Student: My target is the Rieske (2Fe-2S) domain-containing protein from Rhodopirellula sallentina: MKDSIMSEYENVGKVSDFEENVGRAFSLGDRMVAVFRKGDDWYAIDDMCPHMGASLAEGHVEGTSVMCPWHAWRFCITDGTWEDNPRTKVDCFDVKVENDEVWVRPTPKSEPSDETA

My starting binder is this nanobody: QVQLQESGGGLVQPGGSLRLSCAASGRTSGVIFVGWFRQAPGKGREFVASIEWDGDGKDYTDSVKGRFTISRDNAKNTMYLQMNNLKPEDTATYYCARYVLVETPDGYTFRTHWGQGTQVTVSS

Here is the predicted structure of the unmutated complex.
């Protein structure tokens, strides 16, 4: 049973469904979201690479950087920053783990929700 | 905010053709590329085709190369997907997307705007 705090989050699976440094893409509302697992830390960014729409979830992860599979554009998975132009970024999303289930809030961190604005 | 409206979907037989259109209203500044994605029931949304807004670059997923053609008319703020030689595996809801660069207080952020989708069903 989910309480009202979790009403903005969408379930994307169990912790065991995710491999270290292997992204998984999800269609959550009007967002395409790439979710990454790094040990006990979890990160989510916009899945669409700005270069023609490749899936960042399919990209190579090294450290906190993911490389677009079509072109070698790199984005930080922790804050969405485009490494070639750090004042430009993709959206990031909140991730929570409860009872071995992974939850993603499809409201970008940089946009206020009704409850956090 | 940009509003996107798809049209042109429908029911066709295998081997048939459809032309999808995506009309956008709202601002056109900052558009990087436009594209088509599709989603079959119980599956994730997948890339189909994209085209640069201010260039000639196009990309297609392998299963549609040679059969689908993406194009755009910037003056009409509209993009198109010509789908030829349709197959049952092309059955899906097709969504248009615009990928834009948006100014924020701290810099710039990439954003995607999606249409509502149009159904394409390929069945005998």
């Amino acid at each position: 049973m989910k309480d009202s705090i979790m009403s903005e989050y969408e379930n994307v699976g169990k912790v065991s469904d995710f491999e270290e440094n292997v992204g998984r893409a999800f269609s959550l509302g009007d967002r395409m979201v790439a979710v990454f697992r790094k040990g006990d830390d979890w990160y989510a960014i916009d899945d669409m690479c700005p270069h023609m729409g490749a899936s960042l979830a399919e990209g190579h992860v090294e450290g906190t950087s993911v490389m677009c599979p079509w072109h070698a554009w790199r984005f930080c998975i922790t804050d969405g920053t485009w490494e070639d132009n750090p004042r430009t970024k993709v959206d990031c999303f909140d991730v929570k783990v409860e009872n071995d289930e992974v939850w993603v809030r499809p409201t970008p961190k940089s946009e206020p929700s009704d409850e956090t604005a | 905010q940009v509003q996107l409206q798809e049209s042109g979907g429908g029911l066709v037989q295998p081997g048939g053709s459809l032309r999808l259109s995506c009309a956008a209203s709202g601002r056109t500044s900052g558009v990087i590329f436009v594209g088509w994605f599709r989603q079959a029931p119980g599956k994730g949304r997948e890339f189909v085709a994209s085209i640069e807004w201010d260039g000639d670059g196009k990309d297609y997923t392998d299963s549609v190369k040679g059969r689908f053609t993406i194009s755009r008319d910037n003056a009409k703020n509209t993009m198109y997907l010509q789908m030829n030689n349709l197959k049952p595996e092309d059955t899906a809801t097709y969504y248009c997307a615009r990928y834009v660069l948006v100014e924020t207080p701290d810099g710039y952020t990439f954003r995607t705007h999606w249409g509502q989708g149009t159904q394409v069903t390929v069945s005998s």

How does it sit?

Tutor: Structures and binding changes here are all computed, with nothing measured at the bench. Numbering runs sequentially along each chain, without an antibody scheme.

The nanobody mainly covers target loops. Its F33 and Y99 rest against the stretch around target M48 and P50, and CDR2 meets target M52 and W70. CDR3 pairs backbone to backbone with target R87 and K89, while framework W114 lies against target D30, M32 and M48.

Student: I'm worried D to E at position 106 might wreck binding. Should I be?

Tutor: No, predicted binding is about the same. Either acid at this CDR3 position only grazes target R87, so the extra length seems to matter little. The starting design remains the reference, our best so far.

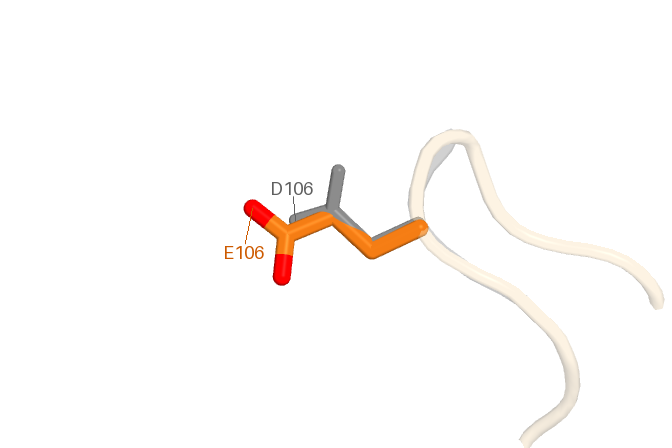
D to E at position 106, with no target residue near enough to draw; close-ups show old side chains gray, new ones orange and target residues blue. Throughout, dashed lines are the polar contacts of just the one model drawn; a bond that most other predictions lack is treated as absent in the text.

Student: If G to Y at position 107 and R to P at position 111 were the only differences from the reference, would binding stay the same?

Tutor: No, it is predicted to fall sharply, with no reliable pose. In CDR3, G107 skims target R87, and R111 forms salt bridges with target D91 and E111. Proline removes that charge, and both mutations restrict the backbone, so either could be responsible.

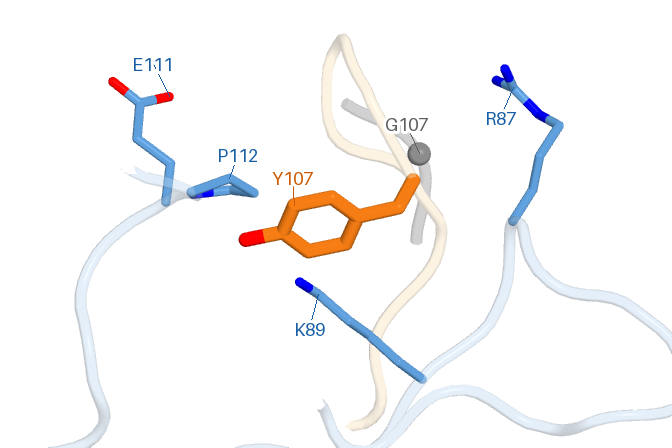
G to Y at position 107, with target R87, K89, E111 and P112.

Student: Can you tell me whether Y to F at position 108 with T to D at position 109 damages the interface?

Tutor: Yes, predicted binding suffers. F108 keeps the tyrosine's backbone bonds and its contact with target T88. Unlike the lightly touching threonine, D109 bridges to target K89, but it also sits near the negative target D91, and binder R111 loses target E111. Repulsion may outweigh the new bridge, though neither mutation is tried alone.

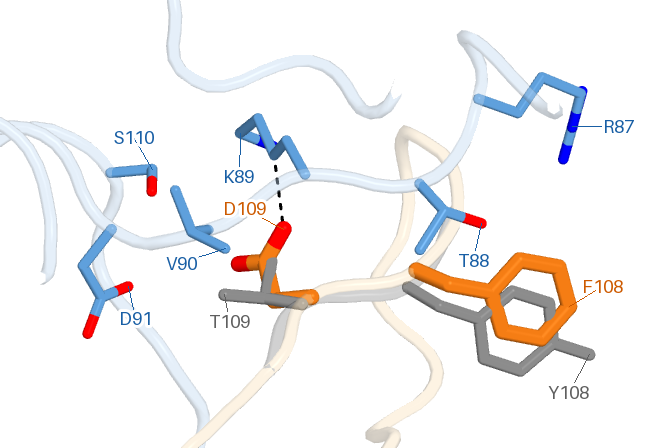
Y to F at position 108 and T to D at position 109, with target R87 through D91.

Student: Is the design with F to I at position 110 a tighter or looser binder than the reference?

Tutor: Much looser, by prediction, with no trustworthy pose. This CDR3 phenylalanine nestles against target P50, W82 and T88 while its backbone bonds to target K89. Isoleucine is also hydrophobic, so the ring's flat shape and reach probably matter.

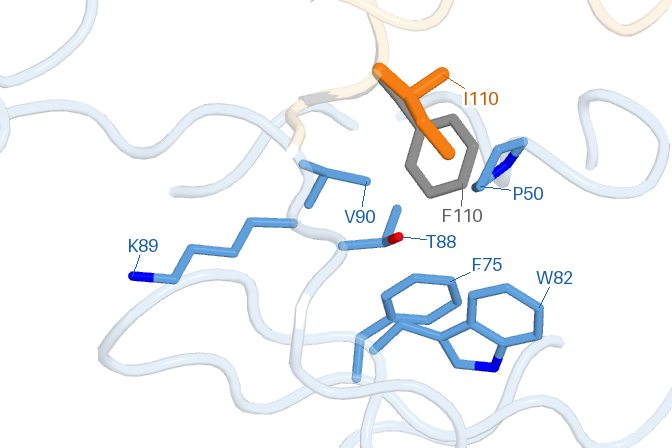
F to I at position 110, with target P50, F75, W82 and T88.

Student: How do Y to F at position 99 and F to V at position 110 look for binding?

Tutor: Very poor; predicted binding deteriorates badly, and the placement is uncertain. CDR3 position 99 gives up the hydroxyl that can bond to target M48's backbone, and position 110 gives up its ring. Their shares can't be separated.

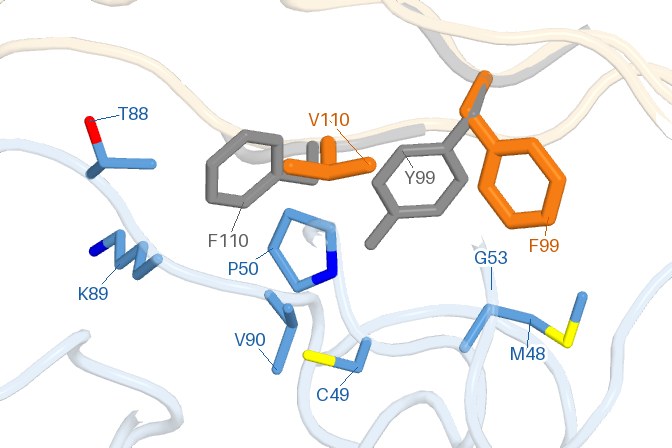
Y to F at position 99 and F to V at position 110, with target M48, P50 and T88.

Student: Should I worry about F to M at position 33 with F to N at position 110?

Tutor: Yes, binding is predicted to worsen greatly, without a dependable pose. F33 in CDR1 covers target M48, P50, M52 and G53. Trading both rings for a flexible chain and a polar amide plausibly leaves the surface around target P50 poorly covered.

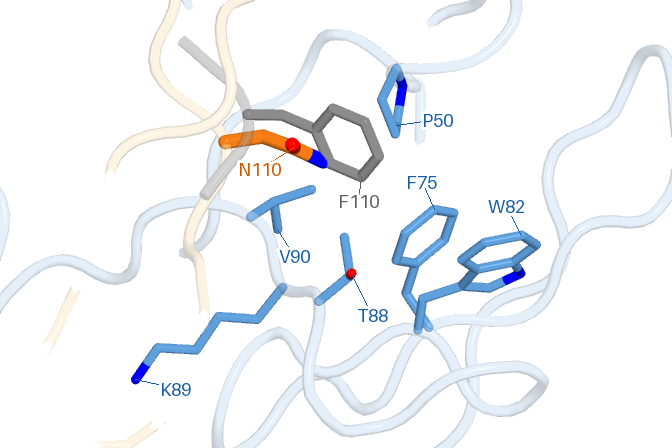
F to N at position 110, with target P50, F75, W82 and T88.

Student: With only S to N at position 50, would binding stay the same?

Tutor: No, it is expected to decrease. Both residues at this CDR2 position touch target M52 and hydrogen-bond to its backbone, so the contacts don't explain the drop.

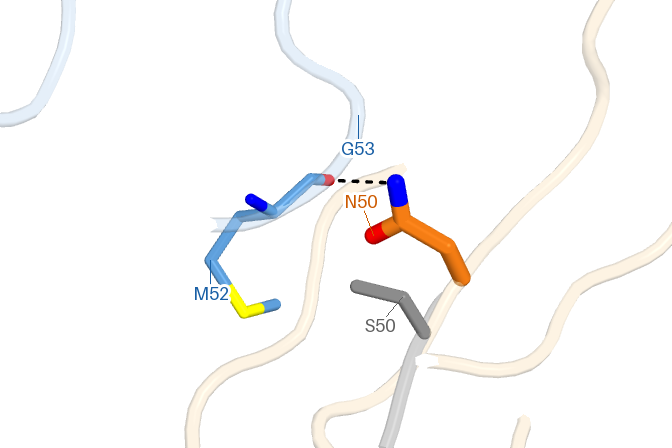
S to N at position 50, with target M52 and G53.

Student: Does Y to F at position 99 with F to A at position 110 damage the interface?

Tutor: Yes, modelled binding suffers. F99 loses the bond to target M48. A110 keeps its backbone bond and touches target P50, but no longer reaches W82 or T88. The penalty is milder than with valine in the same pairing, so size alone doesn't explain position 110.

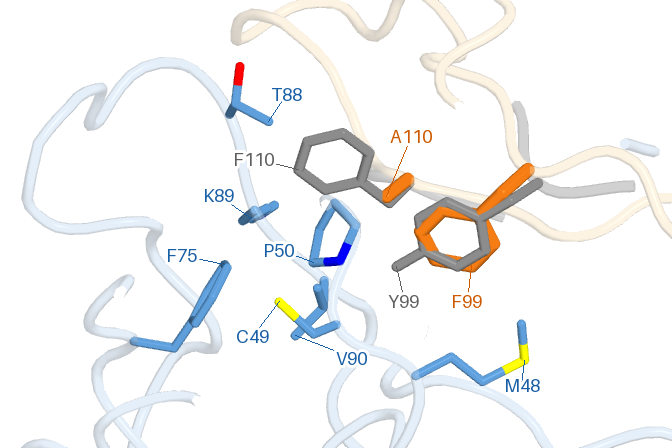
Y to F at position 99 and F to A at position 110, with target M48, P50 and T88.

Student: Tighter or looser with S to A at position 50, D to A at position 59 and F to V at position 110?

Tutor: Looser, in the prediction. A50 loses the hydrogen bond to target M52, although A59 in CDR2 keeps target W70 and adds M52. V110 falls short of target W82 and T88, and binder Y99 loses its bond to target M48. The cost may be shared.

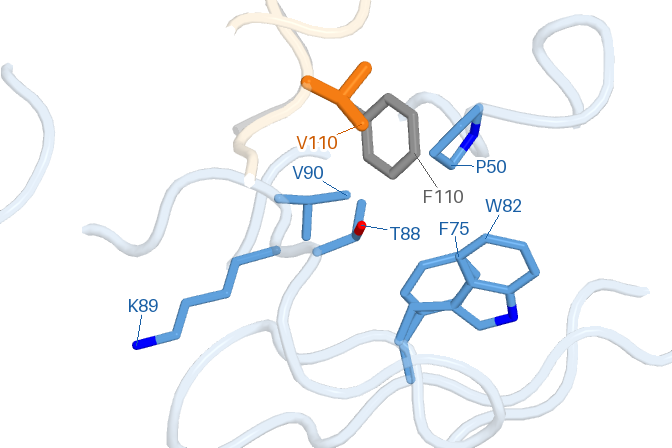
F to V at position 110, with target P50, W82 and T88.

Student: How about S to F at position 50, D to I at position 59 and F to N at position 110?

Tutor: Predicted binding is far weaker, with no credible pose. Phenylalanine may crowd target M52, isoleucine removes the charge beside target W70, and the ring at 110 is gone again. None can be singled out.

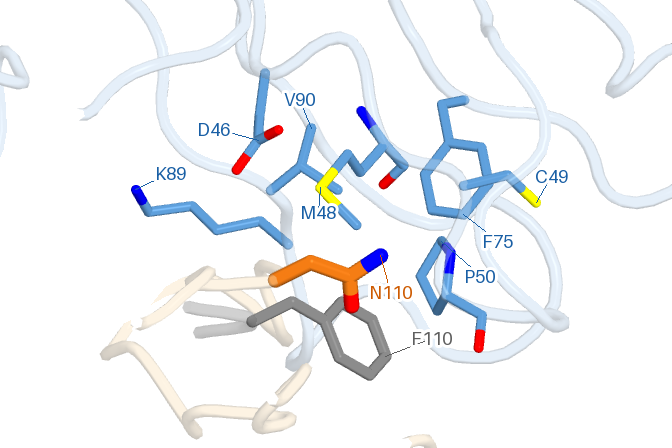
F to N at position 110, laid onto the earlier design's pose, with target M48, P50 and V90.

Student: Might T to V at position 109 and T to V at position 112 wreck binding?

Tutor: No, they are predicted to enhance it, and this design becomes the reference. Each swaps a CDR3 hydroxyl for a methyl. V109 settles against target K89 and V90, which threonine only brushed, and V112 stays on target M48. Binder Y99 gains a bond to target D46, though binder R111 loses target E111. Better nonpolar contact is a plausible cause.

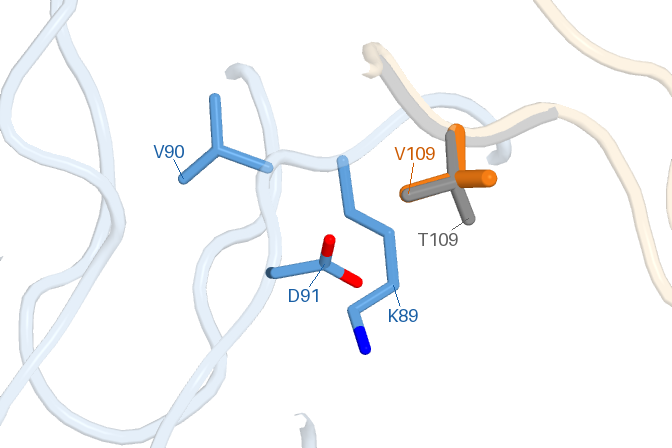
T to V at position 109, with target K89, V90 and D91.

Student: If Y to V at position 99 were the only difference from this reference, would binding stay the same?

Tutor: No, it is predicted to increase, so V99 is carried forward. Tyrosine hydrogen-bonds to target D46 and the M48 backbone, whereas valine keeps only the contact with target P50. The contacts don't explain the gain; perhaps tyrosine fits awkwardly despite its bonds.

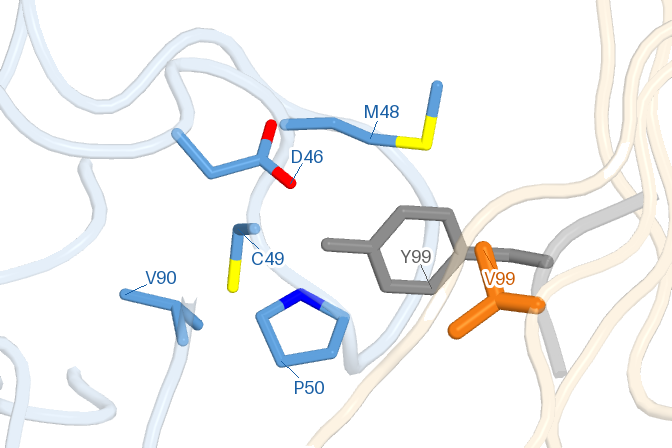
Y to V at position 99, with target D46, M48 and P50.

Student: Do V to I at position 31, V to R at position 99 and T to Y at position 104 damage the interface?

Tutor: No, predicted binding benefits, making this the new reference. R99 forms a salt bridge with target D46, bonds to the M48 backbone and lies along M48 and P50, a good match for a long chain with a positive tip. In CDR3, Y104 reaches target K89 and P112, where threonine had no lasting contact. Binder P105 meets target S113, and binder R111 regains target E111. Neither residue at CDR1 position 31 steadily touches the target. The credit belongs to the set.

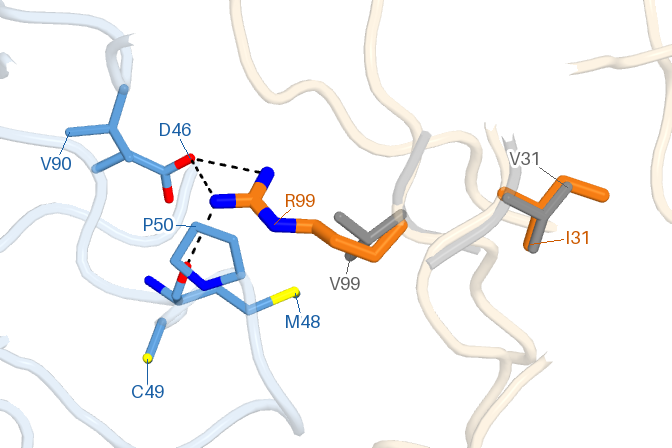
V to I at position 31 and V to R at position 99, with target D46, M48 and P50.

Student: Tighter or looser with D to T at position 59, R to Y at position 99 and Y to P at position 104?

Tutor: Far looser, as modelled. Y99 keeps the bond to target M48 but can't form the D46 salt bridge. P104 lets go of target K89 and P112, and T59 keeps target W70 but loses M52. Several losses probably add up.

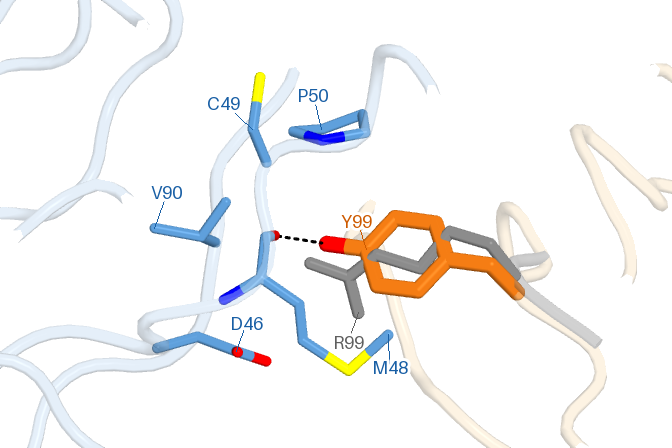
R to Y at position 99, with target D46, M48 and P50.

Student: How do I to L at position 51 and R to Y at position 99 look?

Tutor: Very poor, with predicted binding much reduced. Position 51 in CDR2 only grazes target M52 either way. Y99 hydrogen-bonds to target D46, which suggests a neutral bond is no substitute for the charge pair. However, binder R111 also nears the positive target R31, and L51 could act indirectly.

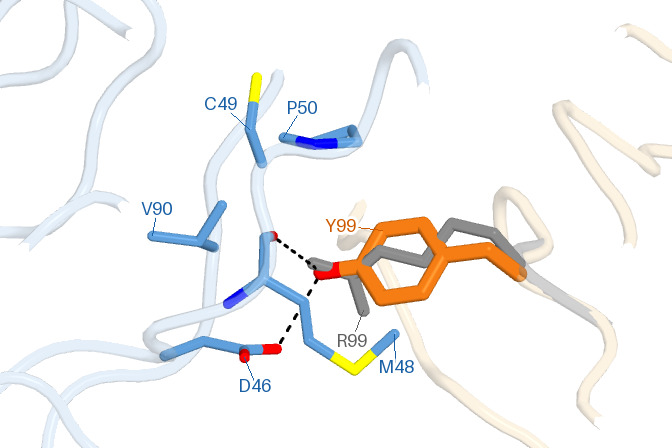
R to Y at position 99, with target D46, M48 and P50.

Student: Should I worry about F to Y at position 33 with R to L at position 99?

Tutor: Yes, binding is predicted to worsen sharply. F33 now spans target M48 and P50 through G53, but Y33 retains only H51, perhaps because its hydroxyl fits badly. L99 touches target P50 and loses the salt bridge and backbone bond. Framework contacts shift too.

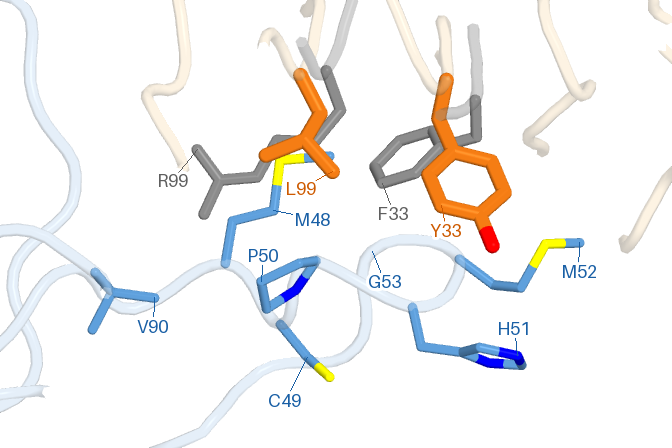
F to Y at position 33 and R to L at position 99, with target M48 through G53.

Student: With I to M at position 51 and R to L at position 99, would binding stay the same?

Tutor: No, a large decrease is predicted. M51, like isoleucine, hardly meets target M52. L99 lies against target M48 and P50 but offers D46 nothing, and binder R45 loses its bond to target S27. Losing arginine is the likely cause, though it is never removed alone.

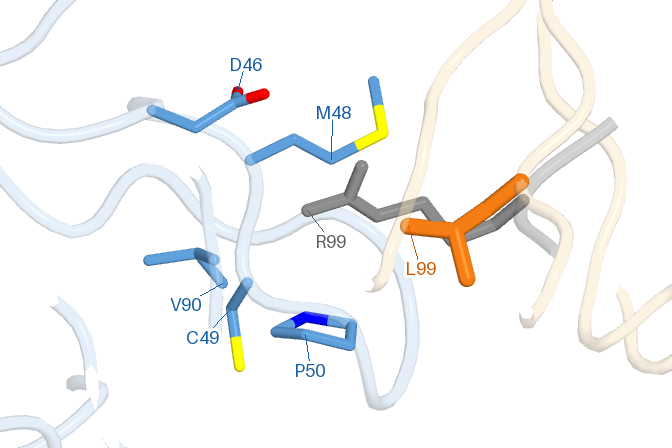
R to L at position 99, with target D46, M48 and P50.

Student: Which design is best overall?

Tutor: The one carrying I31, R99, Y104, V109 and V112. It has a confidently modelled interface and far better predicted binding than the start: QVQLQESGGGLVQPGGSLRLSCAASGRTSGIIFVGWFRQAPGKGREFVASIEWDGDGKDYTDSVKGRFTISRDNAKNTMYLQMNNLKPEDTATYYCARRVLVEYPDGYVFRVHWGQGTQVTVSS

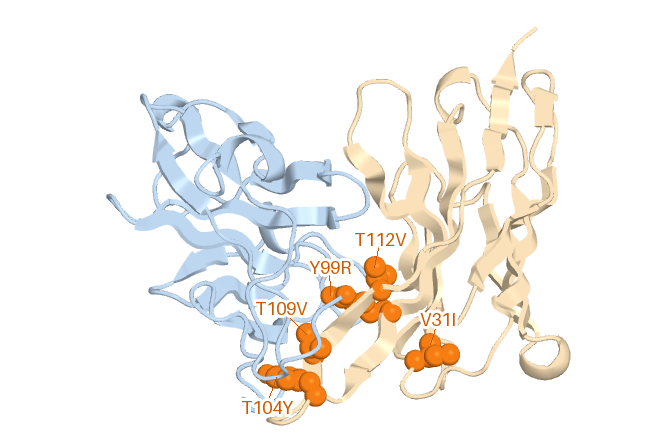
The final complex, with the target pale blue, the binder pale orange and side chains that differ from the start as orange spheres.

Student: So what does this target want from a binder?

Tutor: The predictions favor nonpolar cover around target M48 and P50, with charges matched nearby. Binder F110 has the clearest support, reaching target W82 and T88, and F33 covers the loop through target G53. At position 99 they favor arginine facing target D46, with valine also preferred to tyrosine.

The best design also has valines at 109 and 112, tyrosine at 104, R111 facing target D91 and E111, and a small serine at 50. It retains framework W114 and the CDR3 backbone pairing with target R87 and K89.

The predictions argue against replacing F110 or putting asparagine at 50. Less certainly, since these mutations come in combinations, avoid an acid at 109, proline at 104 or 111, and giving up F33 or R99.